# Reshaping a nanobody against a bacterial nuclease domain

A glutamate on one of the target's strands has a nanobody loop gathered around it, with proline, phenylalanine and serine all pressed close. The target is a bacterial Phage-Barnase-EndoU-ColicinE5/D-RelE like nuclease 3 domain-containing protein.

Target sequence: MENKWIFETVDYKGTPVVLSRDTWHTKAGNDKEGTHPEIRDYLEDVKTTVEAPDLVSRSTRDERSCIFYKLRIGRGVFAGKHLVVVVKYVKETTGLKGYVSTMYISRNVYSKGVQLWPEKKIQTK

Starting nanobody: QVQLVESGGGLVQVGGSLRLSCVVSGSIPDVYVMGWYRQAPGKRREMVADIGPFGSTNYAGSVKGRFTISRDNAKKTSYLQMNNVKPEDTGVYYCRLVSGKHYWGQGTQVTVSS

Modelled complex:
């Protein structure tokens, strides 16, 4: 089904990541208001956040999920706020593949899990 | 070292057609996205089209139905077929490759004349 994906891209490590039409419509809305309607104008920013995040942490709620952040990307009434994209990774026959499970605008960065990106500093001493 | 080289730009008349090509040289992973972006003078670079590693395509609303993106994985080449071009399609067209790392070509000029 060529139209079931809103986008297909790769994350910062080169792993394929998709956003389904169902997930997008559930969150951003279509004929009904979505659970995160503020995200409606941020579709390209969601894709870019997956491709080039400012911060990635492992989810403490689901070990297969990572939380992607793009900092201070909000516009208008969301100025100074952050974009959050949660990606769940599943092993498939073609390898590891990520599925965007939710996305929203947040005032704060609630990164309680292990930081995966940026990587830890390397000390030579 | 990875390099992206665009070709096929030039002058095209309103309503005409033009085909852009982007050839990737160097070593890259097997999974990547290829895309085309454009920038008119004084404007921000904007997405035109991209194509995922398994063939899913995405288009800016302003070009949907007129432009078609495709790729030849064996040749590591992306194509942008531009049909029914308009003056607002004028700009520098950049090839982009995303594989974890992000690569850009140097751009090819497209000028739509009346």
């Amino acid at each position: 089904m060529e139209n079931k994906w809103i986008f297909e891209t790769v994350d910062y490590k080169g792993t394929p990541v998709v956003l389904s039409r169902d997930t997008w419509h559930t969150k951003a809305g279509n004929d009904k208001e979505g659970t995160h309607p503020e995200i409606r104008d941020y579709l390209e920013d969601v894709k870019t956040t997956v491709e080039a995040p400012d911060l990635v942490s492992r989810s403490t709620r689901d070990e297969r999920s990572c939380i992607f952040y793009k900092l201070r990307i909000g516009r208008g009434v969301f100025a100074g706020k952050h974009l959050v994209v949660v990606v769940k990774y599943v092993k498939e026959t073609t390898g590891l593949k990520g599925y965007v499970s939710t996305m929203y605008i947040s005032r704060n960065v609630y990164s309680k899990g292990v930081q995966l990106w940026p990587e830890k500093k390397i000390q030579t001493k | 070292q990875v390099q992206l080289v665009e070709s096929g730009g030039g002058l095209v008349q309103v309503g005409g057609s033009l085909r852009l090509s982007c050839v990737v040289s160097g070593s890259i992973p097997d999974v990547y996205v290829m895309g085309w972006y454009r920038q008119a003078p004084g404007k921000r670079r904007e997405m035109v089209a991209d194509i995922g590693p398994f063939g899913s395509t995405n288009y800016a609303g302003s070009v949907k139905g007129r432009f078609t993106i495709s790729r030849d994985n064996a040749k590591k080449t992306s194509y942008l077929q531009m049909n029914n071009v308009k003056p607002e399609d004028t700009g520098v067209y950049y090839c982009r490759l995303v594989s974890g790392k992000h690569y850009w070509g140097q751009g090819t000029q497209v000028t739509v004349s009346s």

That glutamate is Glu8, and the loop is CDR2. CDR1 meets target Thr9, Val10 and Pro16, while CDR3 reaches target Glu51. Numbering runs sequentially along each chain, and every change is in the binder. All structures and outcomes here are computer predictions, not measurements.

## Ser99Asn/Gly100Ser

In CDR3, Ser99 and Gly100 only graze the target stretch from Val10 to Gly14. The predicted effect of replacing both is negative. The variant cannot be placed reliably, so contacts offer no explanation.

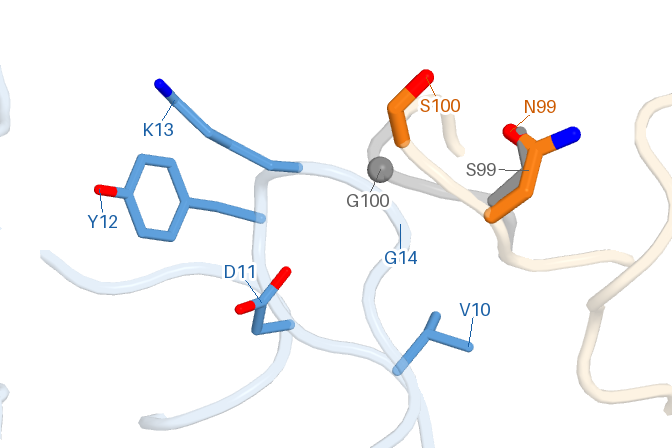
Ser99Asn/Gly100Ser beside target Val10 to Gly14, with old side chains gray, new ones orange and target residues blue. The close-ups each come from a single predicted structure, whose polar contacts are dashed; the text goes by what most predictions agree on, which may be fewer bonds.

## Asp50Gln/Gly55Pro

Binder Asp50 forms a salt bridge with target Lys47, and Gly55 skims target Glu2 and Glu8. This pair is predicted to impair binding severely. No dependable pose emerges; the lost charge or proline's constrained backbone could be responsible.

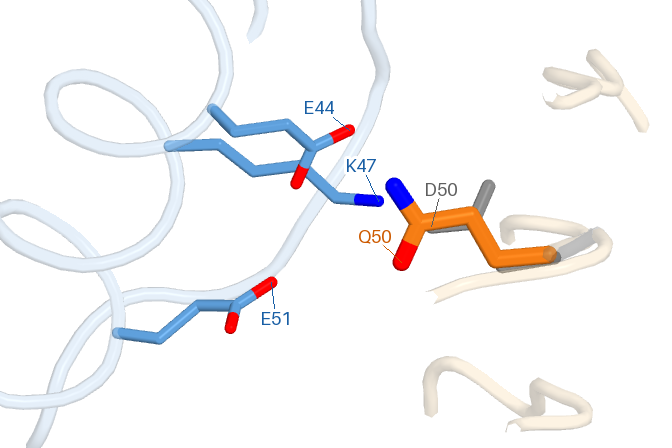
Asp50Gln, overlaid on the earlier pose, near target Glu44, Lys47 and Glu51.

## Phe54Asn/Ser99Asn

Binder Phe54 rests against target Glu8 and Pro16, while Ser99 makes only glancing contact. Asparagine at both is computed to be strongly unfavorable. The placement is uncertain, but losing an aromatic face against proline is a plausible cost.

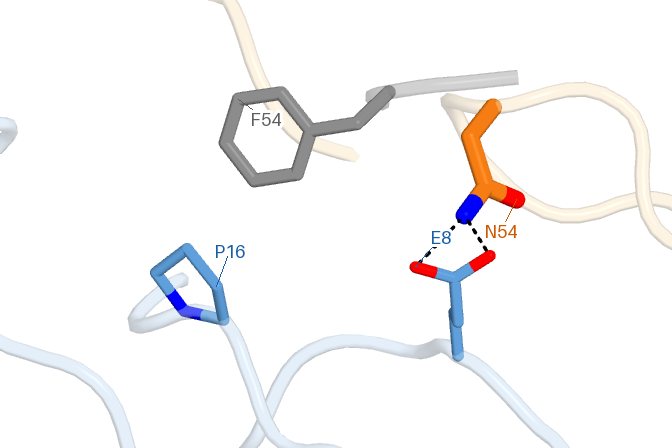
Phe54Asn with target Glu8 and Pro16.

## Gly52Met/Phe54Ser

This variant replaces the same ring along with Gly52, which brushes target Glu8. The predicted effect is strongly negative. Without a trustworthy pose, crowding at 52 and lost packing at 54 remain guesses.

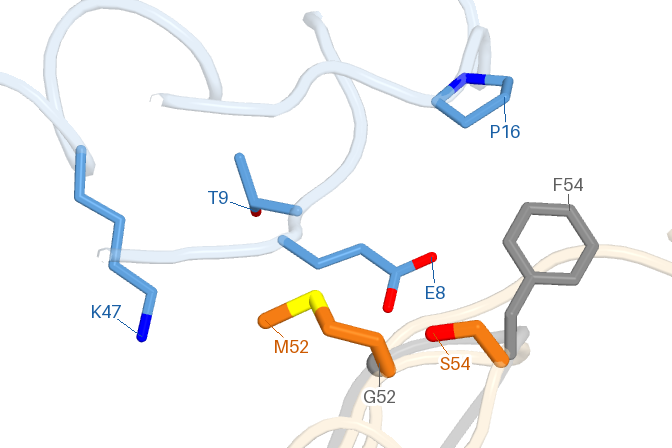
Gly52Met/Phe54Ser, overlaid on the earlier pose, near target Glu8, Thr9 and Pro16.

## Asp30Ser/Val33Ala

In CDR1, Asp30 has no lasting contact, whereas Val33 sits against target Thr9 and Val10. These changes are predicted to improve binding greatly, and the variant replaces the start as the current lead.

Ser30 remains uninvolved and Ala33 just grazes target Glu8 and Thr9. Elsewhere, binder Tyr37 gains a hydrogen bond to target Lys47, and binder Ser56 and Asn58 bond to target Asn3, although Ser56 gives up a bond to Glu8. A smaller residue at 33 may let the nanobody settle differently, but removing Asp30's charge could also matter.

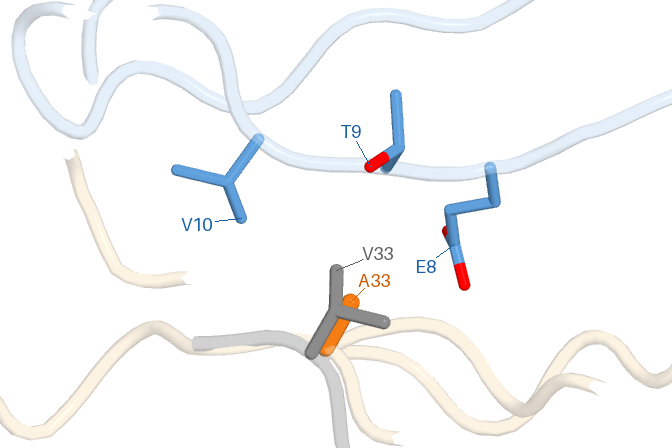
Val33Ala with target Glu8, Thr9 and Val10.

## Gly100Leu

Binder Gly100 lightly touches target Val10 through Gly14, plus Glu51. Leucine here is computed to be highly unfavorable. No reliable pose results. This isolated change suggests that the loop needs glycine's small size or backbone freedom.

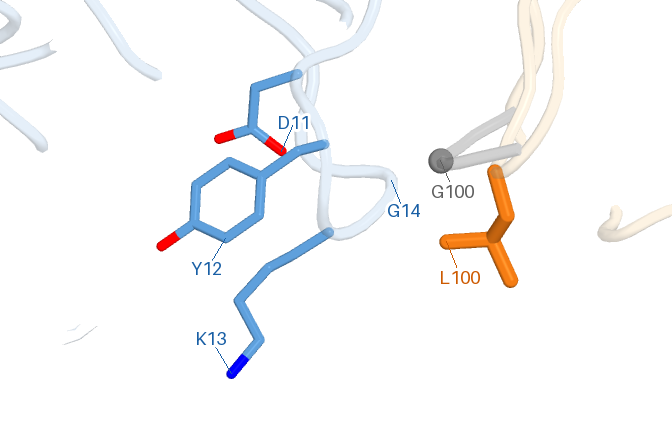
Gly100Leu beside target Asp11 to Gly14.

## Ser56Tyr/Arg96Tyr

Binder Ser56 hydrogen-bonds to target Asn3 and Glu8, and Arg96 makes a salt bridge with target Glu51. The tyrosines are predicted to impair binding sharply.

Tyr56 adds contact with target Trp5, and Tyr96 hydrogen-bonds to Glu51, but the salt bridge disappears, as do hydrogen bonds from binder Phe54 and Asn58. The extra aromatic contact apparently cannot repay those losses.

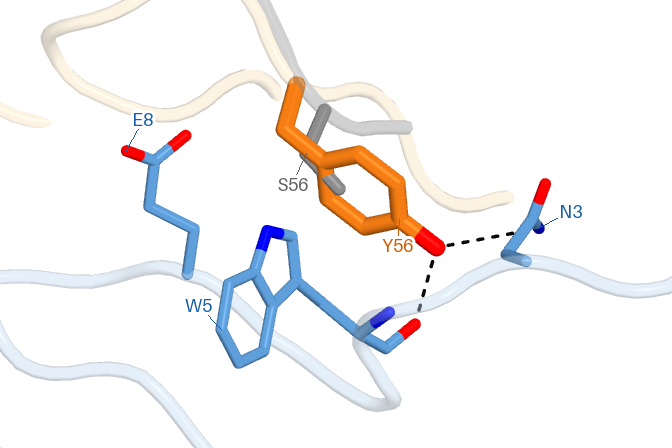
Ser56Tyr with target Asn3, Trp5 and Glu8.

## Gly52Arg/Phe54Val

Binder Gly52 lies near target Glu8, which Phe54 hydrogen-bonds through a backbone interaction while also covering target Pro16. The predicted effect is heavily negative. The pose is unresolved; arginine may not fit, and valine offers less surface than a ring.

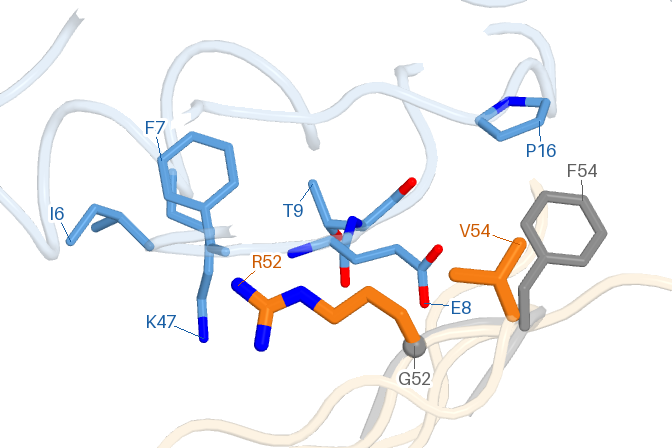
Gly52Arg/Phe54Val, overlaid on the earlier pose, near target Ile6 to Thr9 and Pro16.

## Thr57Met/Val98Ala

Binder Thr57 has a backbone hydrogen bond to target Asn3, and Val98 leans on target Val10 and Glu51. The pair is computed to be favorable and joins the current lead.

Met57 keeps the bond, Ala98 retains only the Glu51 packing, and binder Ala33 now settles against target Thr9. Trimming position 98 may allow a closer fit, though neither change is tested alone.

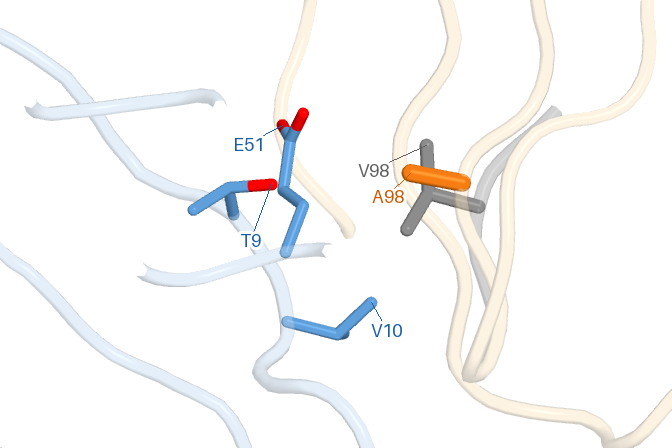
Val98Ala with target Thr9, Val10 and Glu51.

## Ala33Val/Met57Thr

Ala33, against target Thr9, and Met57, bonded to target Asn3, return to their starting identities. This is predicted to impair binding greatly. No convincing pose remains, which is consistent with valine obstructing the fit, although threonine may share the blame.

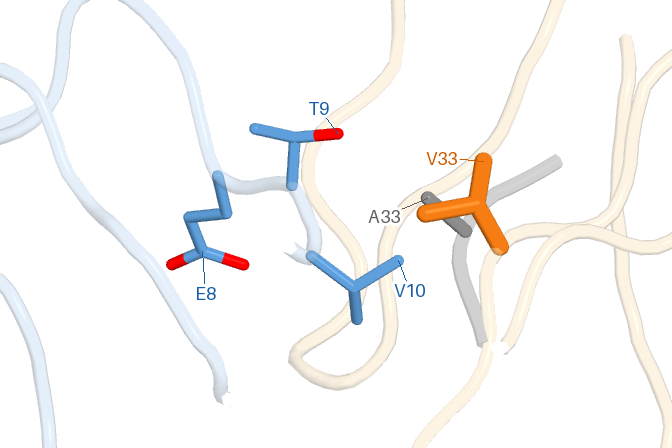
Ala33Val with target Glu8, Thr9 and Val10.

## Met57Thr/Gly100Arg

The same reversal at 57 accompanies replacement of Gly100, which skirts target Asp11 and Tyr12. The combination is computed to be very unfavorable.

Arg100 reaches target Lys13, but Thr57 loses the Asn3 bond, binder Ala33 loses its Thr9 packing, and binder Tyr37 loses contacts with target Glu44 and Lys47. Bulk at 100 may lever the nanobody out of position.

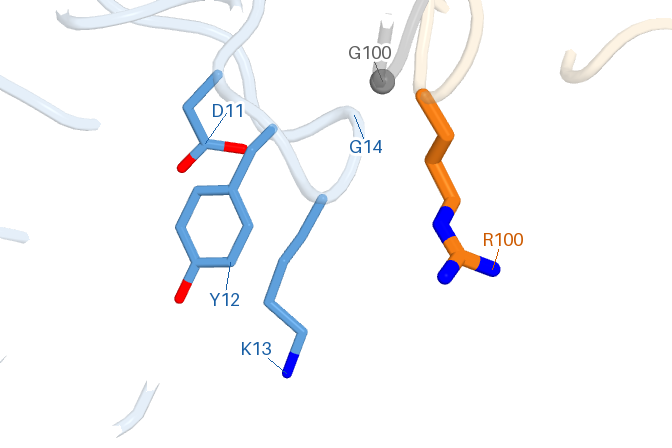
Gly100Arg beside target Asp11 to Gly14.

## Met57Gly/Arg96His

Binder Met57 bonds to target Asn3, while Arg96 pairs with target Glu51 despite the nearby positive charge of target Lys47. The predicted effect is large and negative. The placement is unreliable, but histidine, shorter and mostly neutral, probably cannot sustain the salt bridge, and glycine may loosen CDR2.

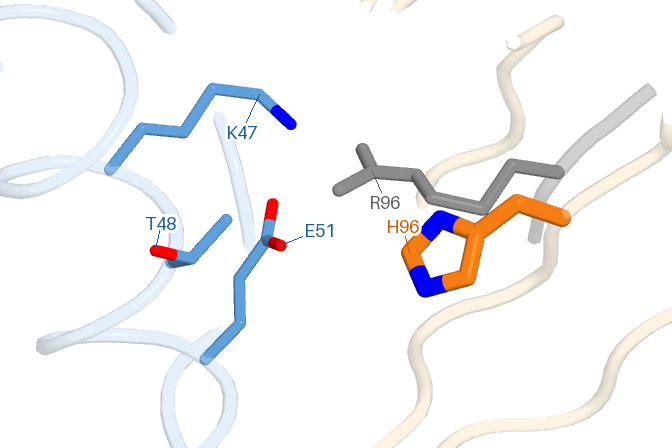
Arg96His with target Lys47, Thr48 and Glu51.

## Val31Arg/Met57Thr

Binder Val31 contacts target Pro16, and Met57 holds its backbone bond to Asn3. This variant is predicted to impair binding. Both interactions survive, Arg31 adds a hydrogen bond to the backbone of target Thr94, and binder Pro53 meets target Val10. These contacts do not explain the decline.

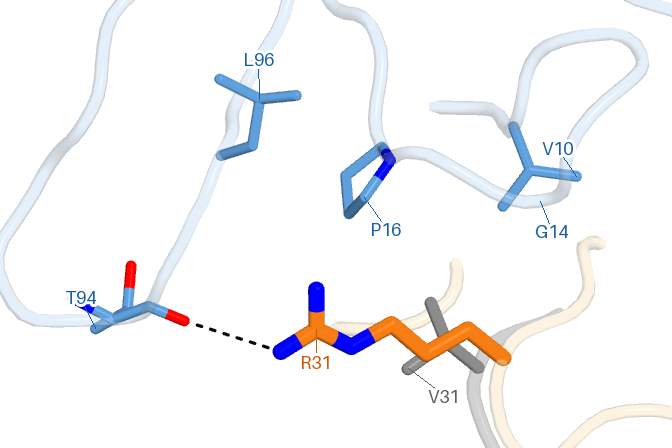
Val31Arg with target Val10, Pro16 and Thr94.

## Asn58Leu/Arg96His

Binder Asn58 hydrogen-bonds to the backbone of target Ile6, and Arg96 bridges to Glu51. Replacing both is computed to be strongly unfavorable.

Leu58 finds target Leu43 and binder Met47 meets target Glu44, but His96 scarcely reaches Glu51, and binder Tyr37 loses its bonds to Glu44 and Lys47. The new packing seems a poor exchange for these polar interactions.

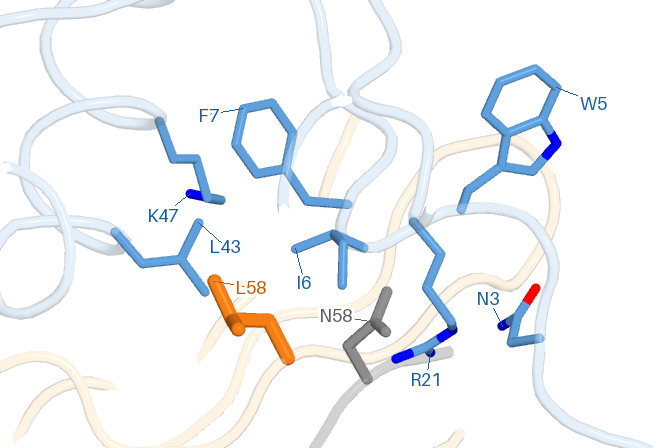
Asn58Leu with target Trp5, Ile6, Arg21 and Leu43.

## Ser56Asn/Ser99Met

Binder Ser56 links target Asn3 and Glu8, while Ser99 only brushes target Val10. The predicted effect is negative. Asn56 preserves those links and adds packing against target Trp5, and Met99 stays peripheral, so the contacts reveal no clear cause.

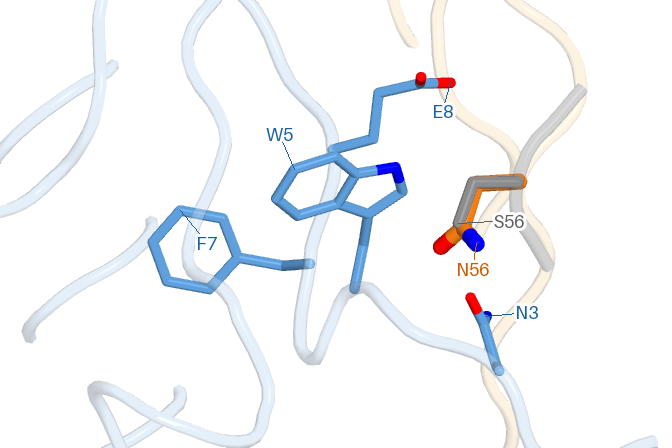
Ser56Asn with target Asn3, Trp5, Phe7 and Glu8.

## Phe54Tyr/Ser56Thr

Binder Phe54 covers target Glu8 and Pro16, and Ser56 bonds to target Asn3 and Glu8. The changes are computed to be unfavorable. Tyr54 keeps the ring's contacts, while Thr56 touches target Trp5 and trades the Asn3 bond for another to Glu8. That trade, or tyrosine's hydroxyl, may be costly.

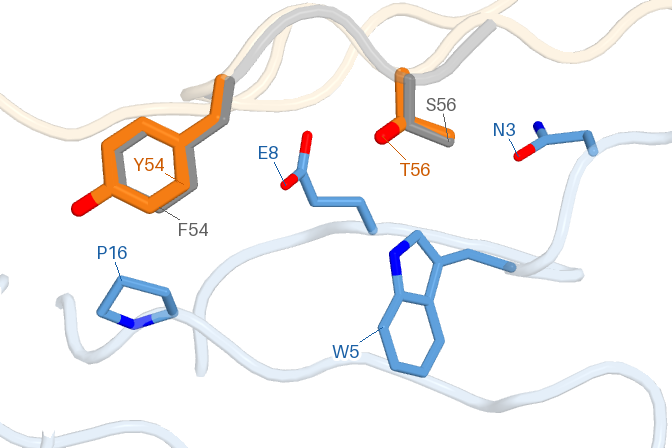
Phe54Tyr/Ser56Thr with target Asn3, Trp5, Glu8 and Pro16.

## Phe54Tyr/Asn58Phe

Here Phe54 changes together with Asn58, the partner of target Ile6's backbone. The pair is predicted to impair binding.

Tyr54 again preserves contacts, and Phe58 spreads across target Phe7, Leu43, Glu44 and Lys47. However, the Ile6 bond goes, binder Ala33 and Tyr37 lose contacts, and binder Asp50 approaches the like-charged target Glu51. The larger ring may shift the whole interface.

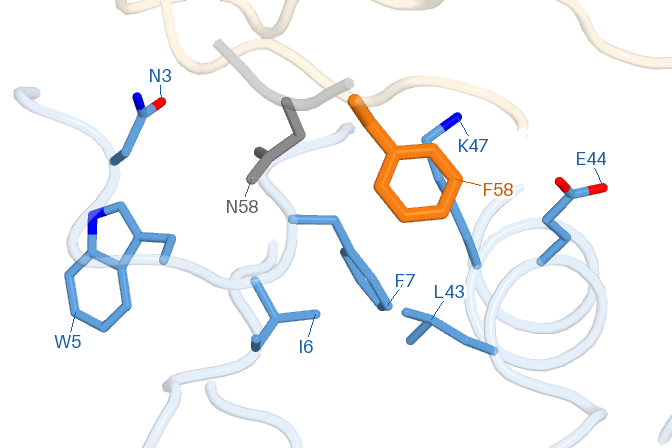
Asn58Phe with target Ile6, Phe7, Leu43, Glu44 and Lys47.

## His102Ile

Binder His102 lies against target Thr48 and Glu51, hydrogen-bonding to the latter. The predicted effect is positive, and the change is kept. Ile102 gives up the bond but nestles against target Thr48, Glu51 and Ala52. A nonpolar side chain probably suits this patch of methyl groups and glutamate's carbon stem.

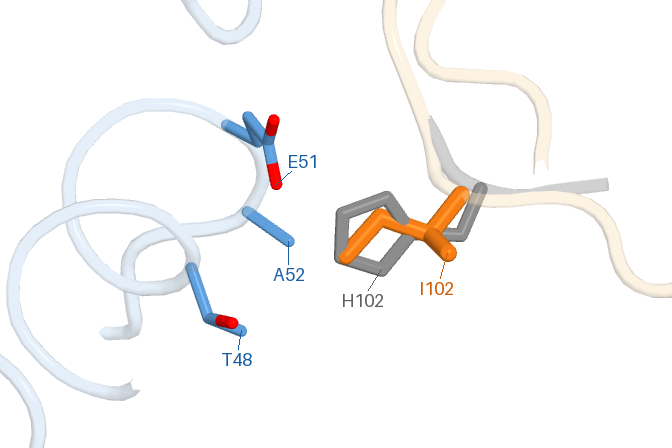
His102Ile with target Thr48, Glu51 and Ala52.

## What the predictions favor

The best design carries Asp30Ser/Val33Ala/Thr57Met/Val98Ala/His102Ile, which together are predicted to improve binding greatly over the start, with a confidently modelled interface.

Final nanobody: QVQLVESGGGLVQVGGSLRLSCVVSGSIPSVYAMGWYRQAPGKRREMVADIGPFGSMNYAGSVKGRFTISRDNAKKTSYLQMNNVKPEDTGVYYCRLASGKIYWGQGTQVTVSS

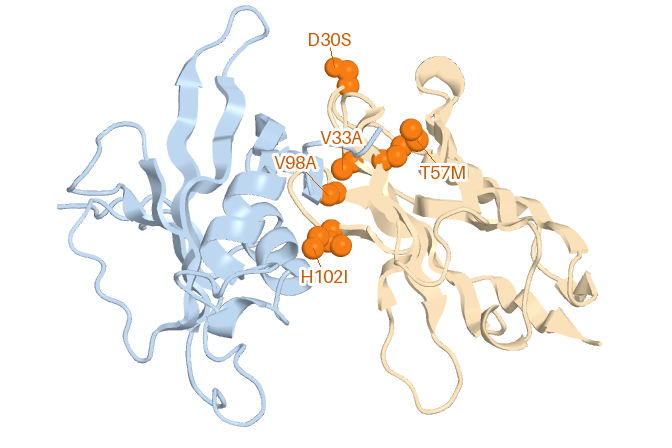
The final complex, with the target pale blue, the binder pale orange and side chains that differ from the start as orange spheres.

Along the target's Asn3 to Pro16 stretch, the predictions favor a CDR2 rich in backbone hydrogen bonds, especially to Glu8, with phenylalanine at 54, serine at 56 and asparagine at 58. Methionine is preferred at 57, though its side chain's role is unexplained.

The target's helical face calls for complementary partners: binder Tyr37 for Glu44 and Lys47, binder Asp50 for Lys47, binder Arg96 for Glu51, and nonpolar Ile102 beside target Thr48 and Ala52.

Small residues are favored at binder positions 33, 52, 98 and 100, although only positions 100 and 102 are tested by single changes. The predictions argue against adding bulk at those tight spots, removing the ring at 54, or giving up a salt bridge for extra packing.